# Antibody Fv design against an Mth938-like domain-containing protein

The target is an Mth938-like domain-containing protein from Rhodobacterales.

Target sequence: MPTMLPTEFAGVPVDGYGPGFFRVGGVVHHGRVIVHAEGVHAWGGLEDRAALLALAGRVDVLFLGMGADIAFLPRALTAAVEEAGVMVEPMNSPSAARTYNVTLSEARRVACALVPL

Starting Fv, numbered sequentially along each chain: VH: QVQLQQSGPELVRPGVSVKISCKGSGYTFTNYEYHWVKQSHAESLEWIGVIRPRVGKINYNQKFKDKATMTVDISSSTAYLELARLTSEDSAIYYCARGRFFRGGFDYWGQGTLVTVSS VL: DIVMTQTPKFLLVSAGDKVTITCKASQSVHPFLTWYQQKPGQSPKLLIYYADNRYAGVPDRFTGSGYGTDFTFTISTVQAEDLAVYFCQQTYSYPYTFGGGTKVEIK

In silico complex, binder last:
């Protein structure tokens, strides 16, 4: 039975958030970010496909945090990223961060791309 | 249009085996994993297992390990469930369902295959 | 196995009523909790994934909440077409397990 609290942490977790920011590995980042095992990057948002496509070959799953709620599904973006071999799950940003942390702690190749609240 | 089409109902005697098919269409078959679910009555759903065509990985619910065999044929975009040595306890509706690789639930389900084992 | 305890088992309500269904896991499943609707004679249909994310095309009256062991599913203003059995499912660890279902009937 897997647990959510492994004895060894592999990667950089999202450990906080608030209006306009995310805390990643104890460091506050303002605005939109991409987070994965090797670090955190600023991200141009849903219109910045190139940053998401750069995850190809490096991660298998992208948790796409759409802000406070999903008002509209980004189907064209999702299709483009999935065509490059990265499965995309759109969800609200708190869910994306939490799901990323749990999945990262299981040593899975994952990233999240987060729009702030 | 995404569709999972299952084979038709089975009426069989105890002791035989049946093989249920689940054909996926309207999407790239290997981008998803395939789950099988047994519904014995309206309020009883049991997860049988999952098969991942791209990597060939299979996980069974231990309860069904000696009863069920899951396979896929990628060339025909079809998942299969074989049920062995049927008894009356195996009478149920069997669903296939597709899921992504990361715990997000099952977004499309087949229409179900009724298996009736009569003595 | 993670046991999912779903309550109530049965609800008889009027159109426009609020429906609340709870699901309790025997151990933490974090956000990996899914809600399905199964109308009479139909296959289950995904409504809510990751505890509180509404699947595409699902009306706003369906909401989910919760984390860890305690989860809630709500229909804010039930409609006649919502007559169904509702199931929770944990998708955190194998074997995936379902709640016992809640039958919702509209009088």

All structures and binding outcomes here are computational estimates, and none has been measured.

## CDR-H1 and CDR-L3

The first mutant combines H:Asn31Ile and L:Tyr92Trp (H: and L: mark the heavy and light chains; target residues have no prefix). It is predicted to bind more weakly than the template, the best design so far. H:Asn31 only grazes Met87, as L:Tyr92 does Val102 and Glu106. With larger, more hydrophobic side chains at these edges, the complex cannot be modelled reliably, and either replacement could be responsible.

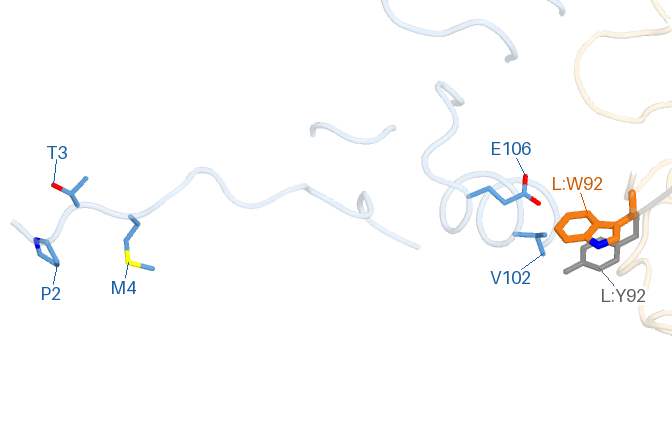
L:Tyr92Trp near Val102 and Glu106, with the old side chain gray, the new one orange and target residues blue. In every panel, a dashed line is a polar contact in that particular model; a bond that most other predictions lack is treated as absent in the text.

H:Glu33Asn is predicted to strengthen binding and joins the template. Neither side chain makes lasting contact with the target. Elsewhere, H:Phe101 settles against Met87 while H:Arg100 loses its salt bridge to Glu82, so removing the charge may act indirectly, through CDR-H3.

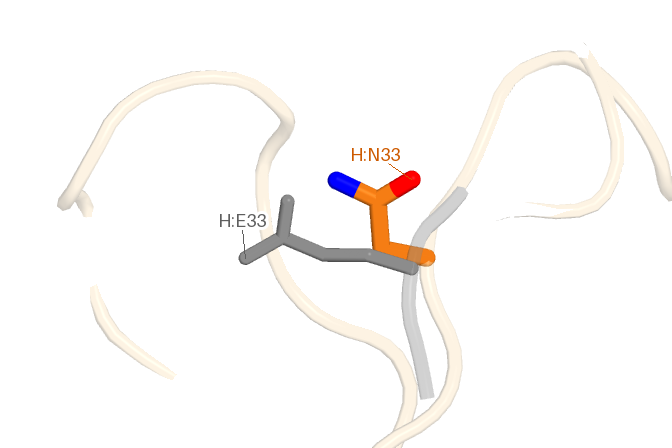
H:Glu33Asn, with no target residue close enough to be drawn.

## Around Pro90, Met91 and Asn92

L:Tyr50Arg weakens predicted binding and is dropped. The tyrosine in CDR-L2 rests against Met91, whereas the arginine mutant has no dependable pose. A flat ring probably covers methionine better than a flexible, charged side chain does.

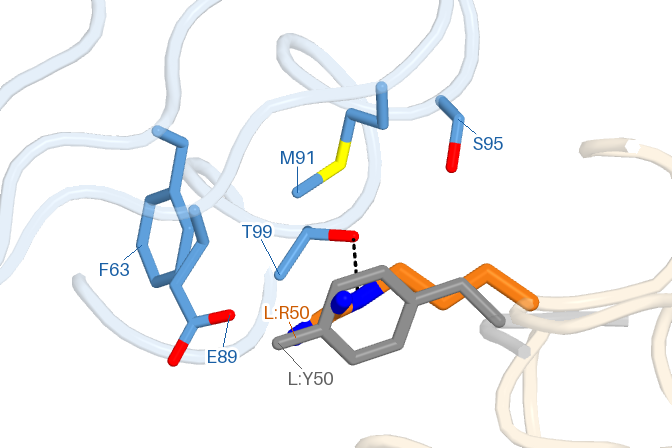
L:Tyr50Arg with Glu89, Met91, Ser95 and Thr99.

L:Asn53Trp is predicted to bind much more weakly, so the asparagine stays. It lies against Met91 and hydrogen-bonds to Ser95 and to both the side chain and backbone of Asn92. Tryptophan leaves the docking uncertain, plausibly because its bulky ring cannot reproduce the bonds of a compact amide.

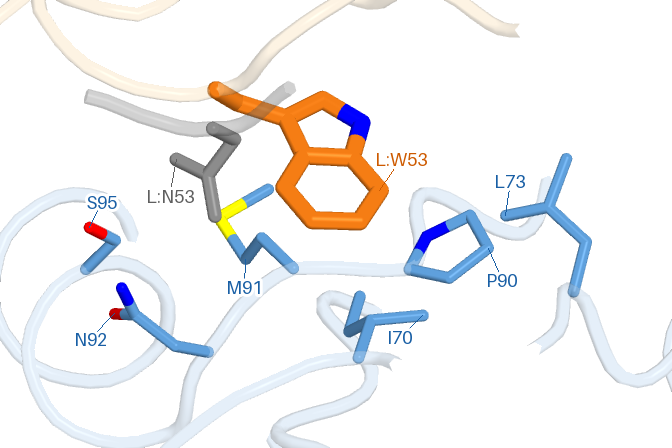
L:Asn53Trp with Met91, Asn92 and Ser95.

Together, H:Phe101Leu and L:Tyr49Asp are predicted to weaken binding, and neither is kept. In the template, H:Phe101 touches Met87 and bonds through its backbone to Glu89, while the framework residue L:Tyr49 hydrogen-bonds to the Pro90 backbone. The mutant gives up both aromatic rings and yields no trustworthy complex, so their contributions cannot be separated.

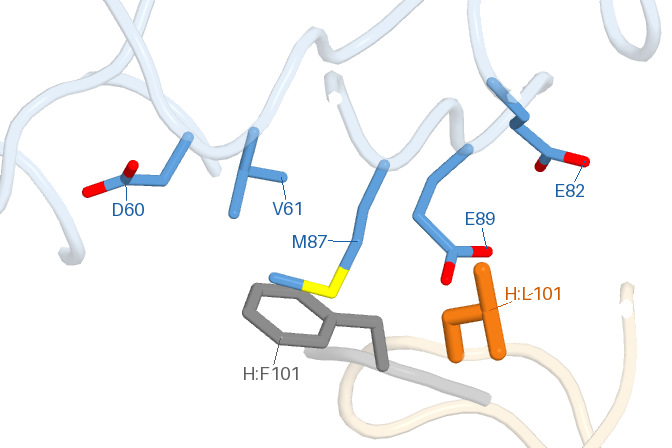
H:Phe101Leu with Val61, Met87 and Glu89.

## CDR-H3 and CDR-L1

With H:Arg103Leu, predicted binding weakens sharply and the template stands. The arginine forms a salt bridge with Glu106, although it also sits near the like-charged Arg108. The leucine mutant cannot be placed with confidence, which suggests that the salt bridge is worth more than any relief from repulsion.

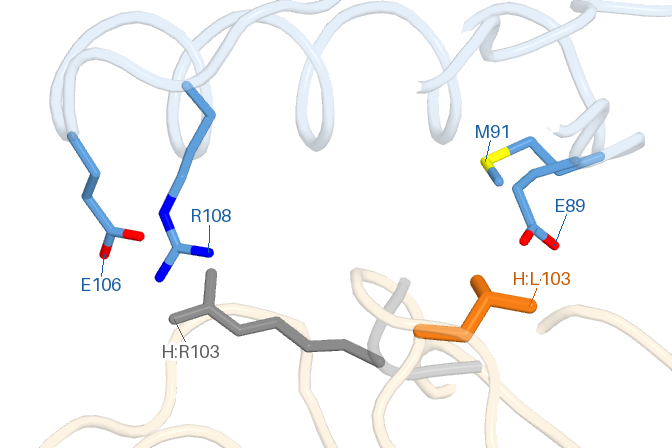
H:Arg103Leu with Glu106 and Arg108.

L:Phe32Gln is also predicted to bind much more weakly and is set aside. This CDR-L1 ring covers Thr99 and Val102 on a target helix. No clear binding mode emerges with glutamine, whose polar amide is probably a poor partner for their methyl groups.

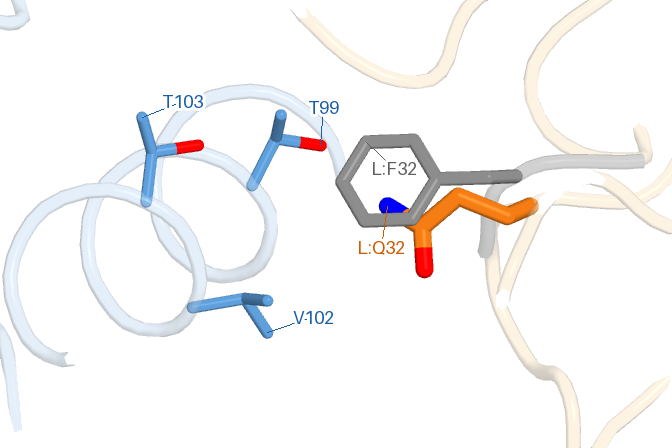
L:Phe32Gln with Thr99, Val102 and Thr103.

H:Gly105Ala is predicted to strengthen binding greatly and is carried forward. Neither residue has a stable target contact, but the neighbouring contacts change. H:Arg100 trades a salt bridge with Glu89 for one with Glu82 and leans on Met87. H:Phe101 reaches Phe63, while H:Phe102 leaves Val61 and Phe63. Alanine restricts the backbone more than glycine and may favor a better-fitting shape of CDR-H3.

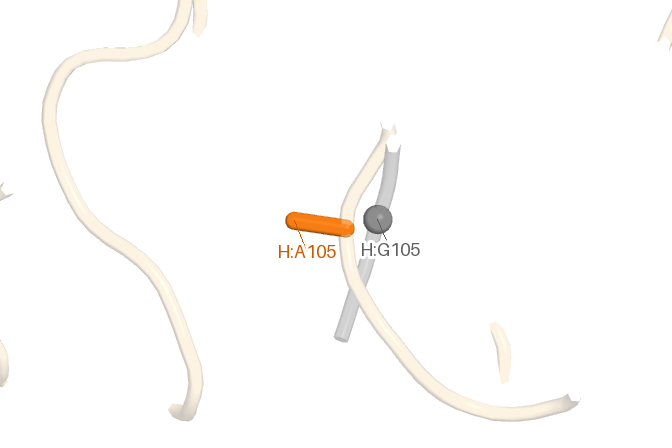
H:Gly105Ala, with no target residue near enough to show.

The pair H:Arg100Asp and L:His30Leu is predicted to bind far more weakly and is discarded. H:Arg100 engages Glu82 and Met87, and L:His30 sits against Val102, but the mutant's contacts cannot be established. Reversing the charge opposite Glu82 is a likely cause, though the leucine's effect is not isolated.

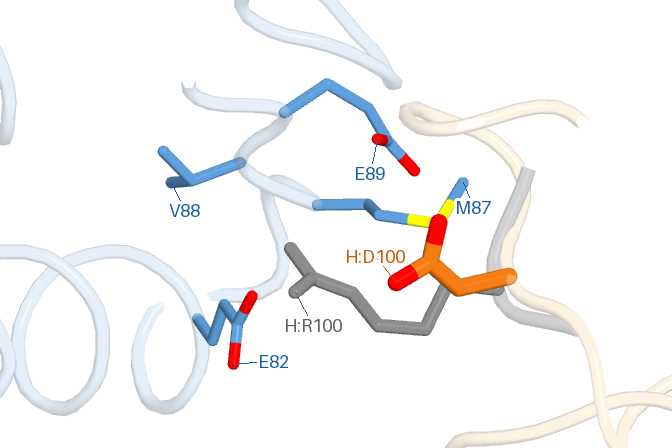
H:Arg100Asp laid onto the earlier design's pose, with Glu82, Met87 and Glu89.

## The light chain near Asn92 and Arg98

L:Asn53Gly is predicted to weaken binding severely, leaving the template unchanged. Glycine merely brushes Asn92, giving up the hydrogen bonds and the Met91 contact. H:Phe102 gains Thr103, but H:Arg100 loses Met87, and H:Phe101 loses Phe63 and its nonpolar contact with Glu89. Since both removing and enlarging this side chain are costly, its particular hydrogen bonds appear to matter.

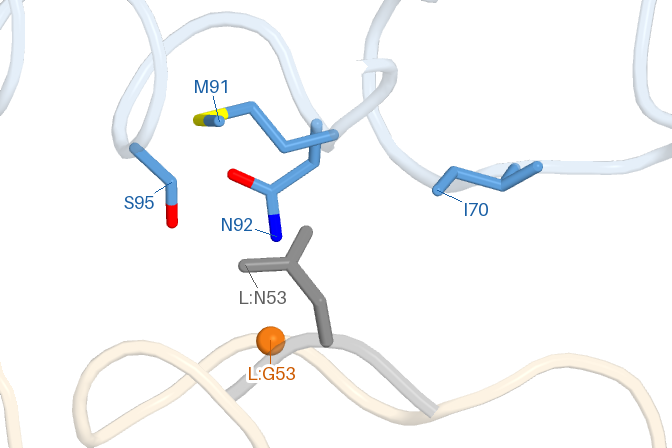
L:Asn53Gly with Met91, Asn92 and Ser95.

Combining L:Tyr50Asn with L:Asp52Tyr gives much weaker predicted binding, and neither is retained. The template's L:Tyr50 covers Met91, while L:Asp52 hydrogen-bonds to Asn92 and Ser95 and pairs with Arg98. The mutant's position on the target is unresolved. Losing the ring, the carboxylate or both could explain the result.

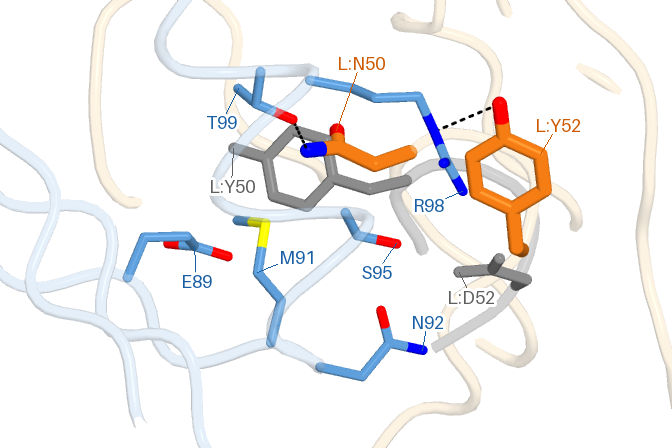
L:Asp52Tyr and L:Tyr50Asn with Met91, Asn92, Ser95 and Arg98.

L:Pro31Asp with L:Tyr49Phe is predicted to bind more tightly, and both enter the template. The proline only skims Thr99 and Val102, whereas the aspartate forms a salt bridge with Arg98, which L:Asp52 relinquishes. L:Phe49 lacks the hydroxyl that bonded to the Pro90 backbone and makes only light contact with Ile70 and Pro90.

Meanwhile, L:Tyr50 lies against Glu89 and hydrogen-bonds to it, H:Phe101 loses its backbone bond to that glutamate, and L:Asn53 fits more closely against Asn92. The new charge pair is a plausible contributor, but neither replacement is tested alone.

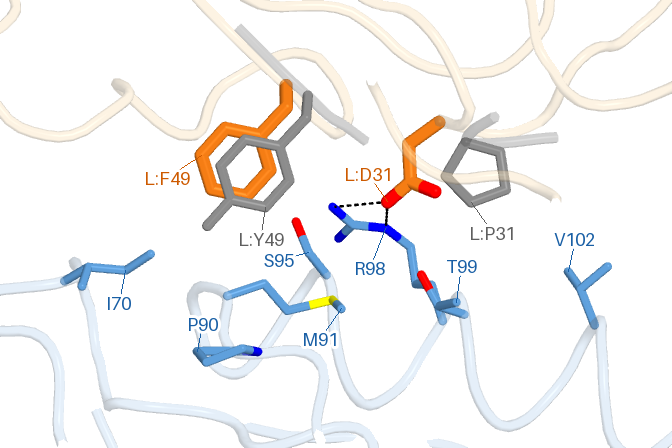
L:Tyr49Phe and L:Pro31Asp with Ile70, Pro90, Arg98 and Val102.

## CDR-H3 and CDR-L2 around the Met87 strand

H:Phe101Gln is predicted to weaken binding and is not adopted. Phenylalanine spans Val61, Phe63 and Met87, but glutamine keeps only Met87. H:Phe102 takes over Val61 and Phe63, H:Arg100 loses Met87 and pairs with Glu89, and L:Tyr50 loses its Glu89 contacts. This hydrophobic patch seems best served by a ring at H:101, consistent with the earlier leucine-containing mutant.

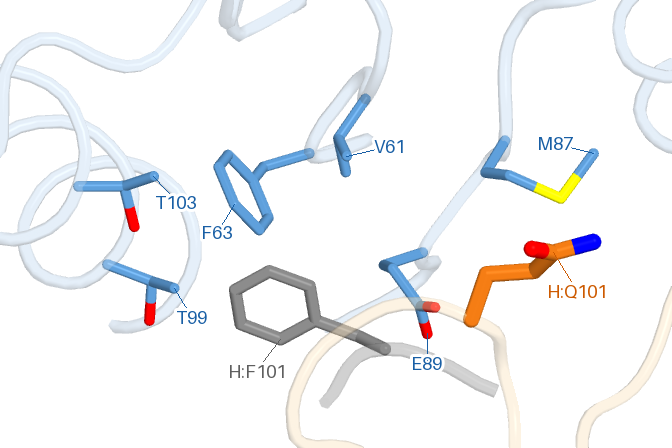
H:Phe101Gln with Val61, Phe63 and Met87.

A mutant carrying H:Arg100Leu and H:Gly104Ser is predicted to bind more weakly, so the template stays. Leucine rests on Met87 and Glu89 but cannot form the Glu82 salt bridge. Serine turns glycine's marginal contact with Glu89 into a hydrogen bond. H:Asn31 gains Met87 and L:Tyr50 gains Thr99, while L:Asn53 loosens against Asn92. The additions may fail to repay the lost charge pair, though the two replacements cannot be judged separately.

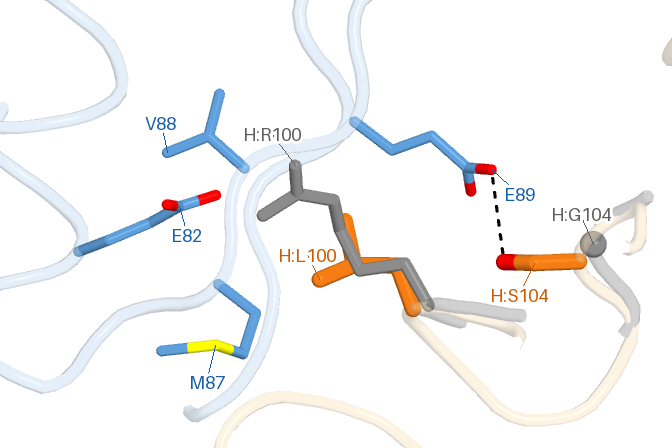
H:Arg100Leu and H:Gly104Ser with Glu82, Met87 and Glu89.

H:Arg100Ser plus L:Asn53Asp is predicted to weaken binding greatly and is rejected. No credible pose results. Serine is too short and uncharged to replace arginine at Glu82 and Met87. Aspartate keeps asparagine's shape beside Asn92 and Ser95 but lacks its hydrogen-bond donor. Either change could be damaging.

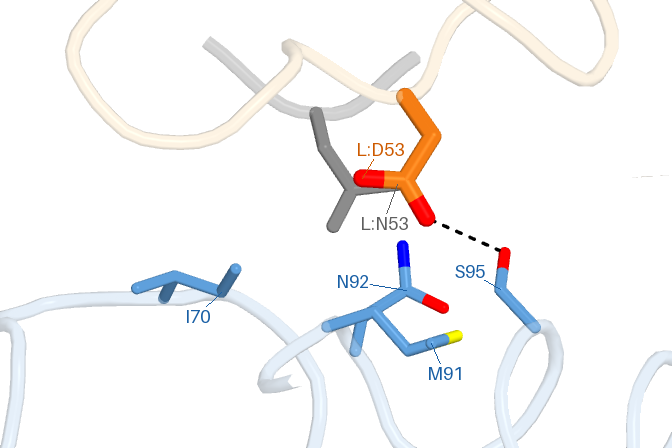
L:Asn53Asp with Met91, Asn92 and Ser95.

On its own, H:Arg100Phe is predicted to bind far more weakly, and the arginine remains. The ring lies against Glu89 instead of engaging Glu82 and Met87, and H:Phe101 loses Phe63. Every mutant altered here fares worse, suggesting that a long, positive side chain suits this acidic neighbourhood.

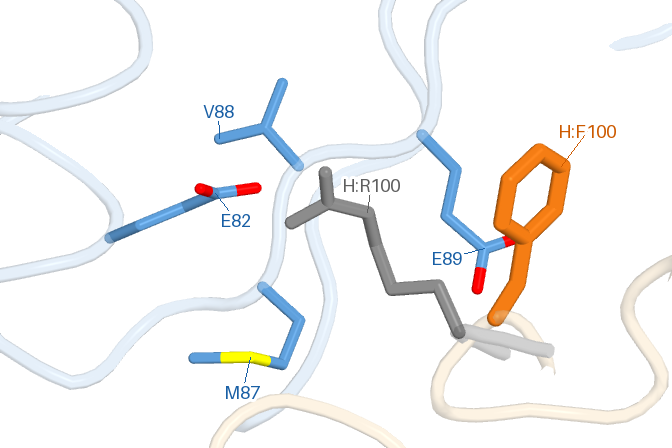
H:Arg100Phe with Glu82, Met87 and Glu89.

H:Phe102Gln weakens predicted binding and is left out. In this template the phenylalanine lies against Arg108, which glutamine scarcely reaches. An aromatic face probably suits the arginine's flat, charged group better than an amide does.

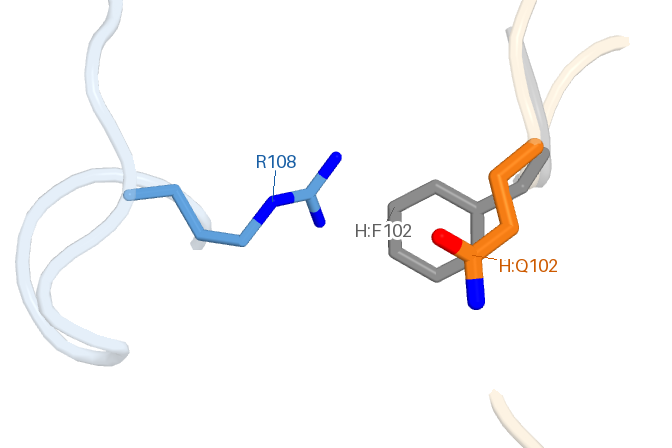
H:Phe102Gln with Arg108.

## What the target asks of a binder

The best design carries H:Glu33Asn, H:Gly105Ala, L:Pro31Asp and L:Tyr49Phe. It is predicted to bind much more tightly than the starting Fv, with a confidently modelled interface.

Final sequence: VH: QVQLQQSGPELVRPGVSVKISCKGSGYTFTNYNYHWVKQSHAESLEWIGVIRPRVGKINYNQKFKDKATMTVDISSSTAYLELARLTSEDSAIYYCARGRFFRGAFDYWGQGTLVTVSS VL: DIVMTQTPKFLLVSAGDKVTITCKASQSVHDFLTWYQQKPGQSPKLLIFYADNRYAGVPDRFTGSGYGTDFTFTISTVQAEDLAVYFCQQTYSYPYTFGGGTKVEIK

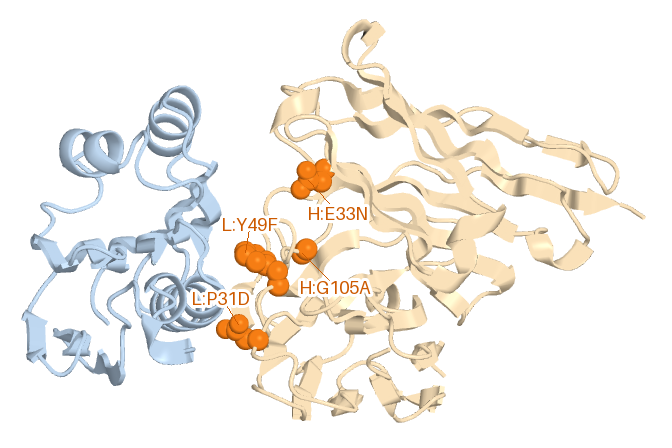
The final complex, with the target pale blue, the binder pale orange and side chains that differ from the start as orange spheres.

The predictions favor positive charges opposite the target's glutamates, with H:Arg100 at Glu82 and H:Arg103 at Glu106. They favor aromatic rings at H:101 over Val61, Phe63 and Met87, at H:102 against Arg108, at L:32 over Thr99 and Val102, and at L:50 over Met91 and Glu89. At L:53 they favor asparagine, a compact donor and acceptor for Asn92 and Ser95.

The best model also has L:Asp31 and L:Tyr67 at Arg98, L:Asp52 at Asn92 and L:His30 at Val102, although no mutant isolates their contributions. Away from direct contact, the predictions prefer asparagine to glutamate at H:33 and alanine to glycine at H:105, possibly because these shape CDR-H3.

The predictions argue against removing either arginine's charge, exchanging those rings for nonaromatic polar side chains, or making L:53 much larger or smaller.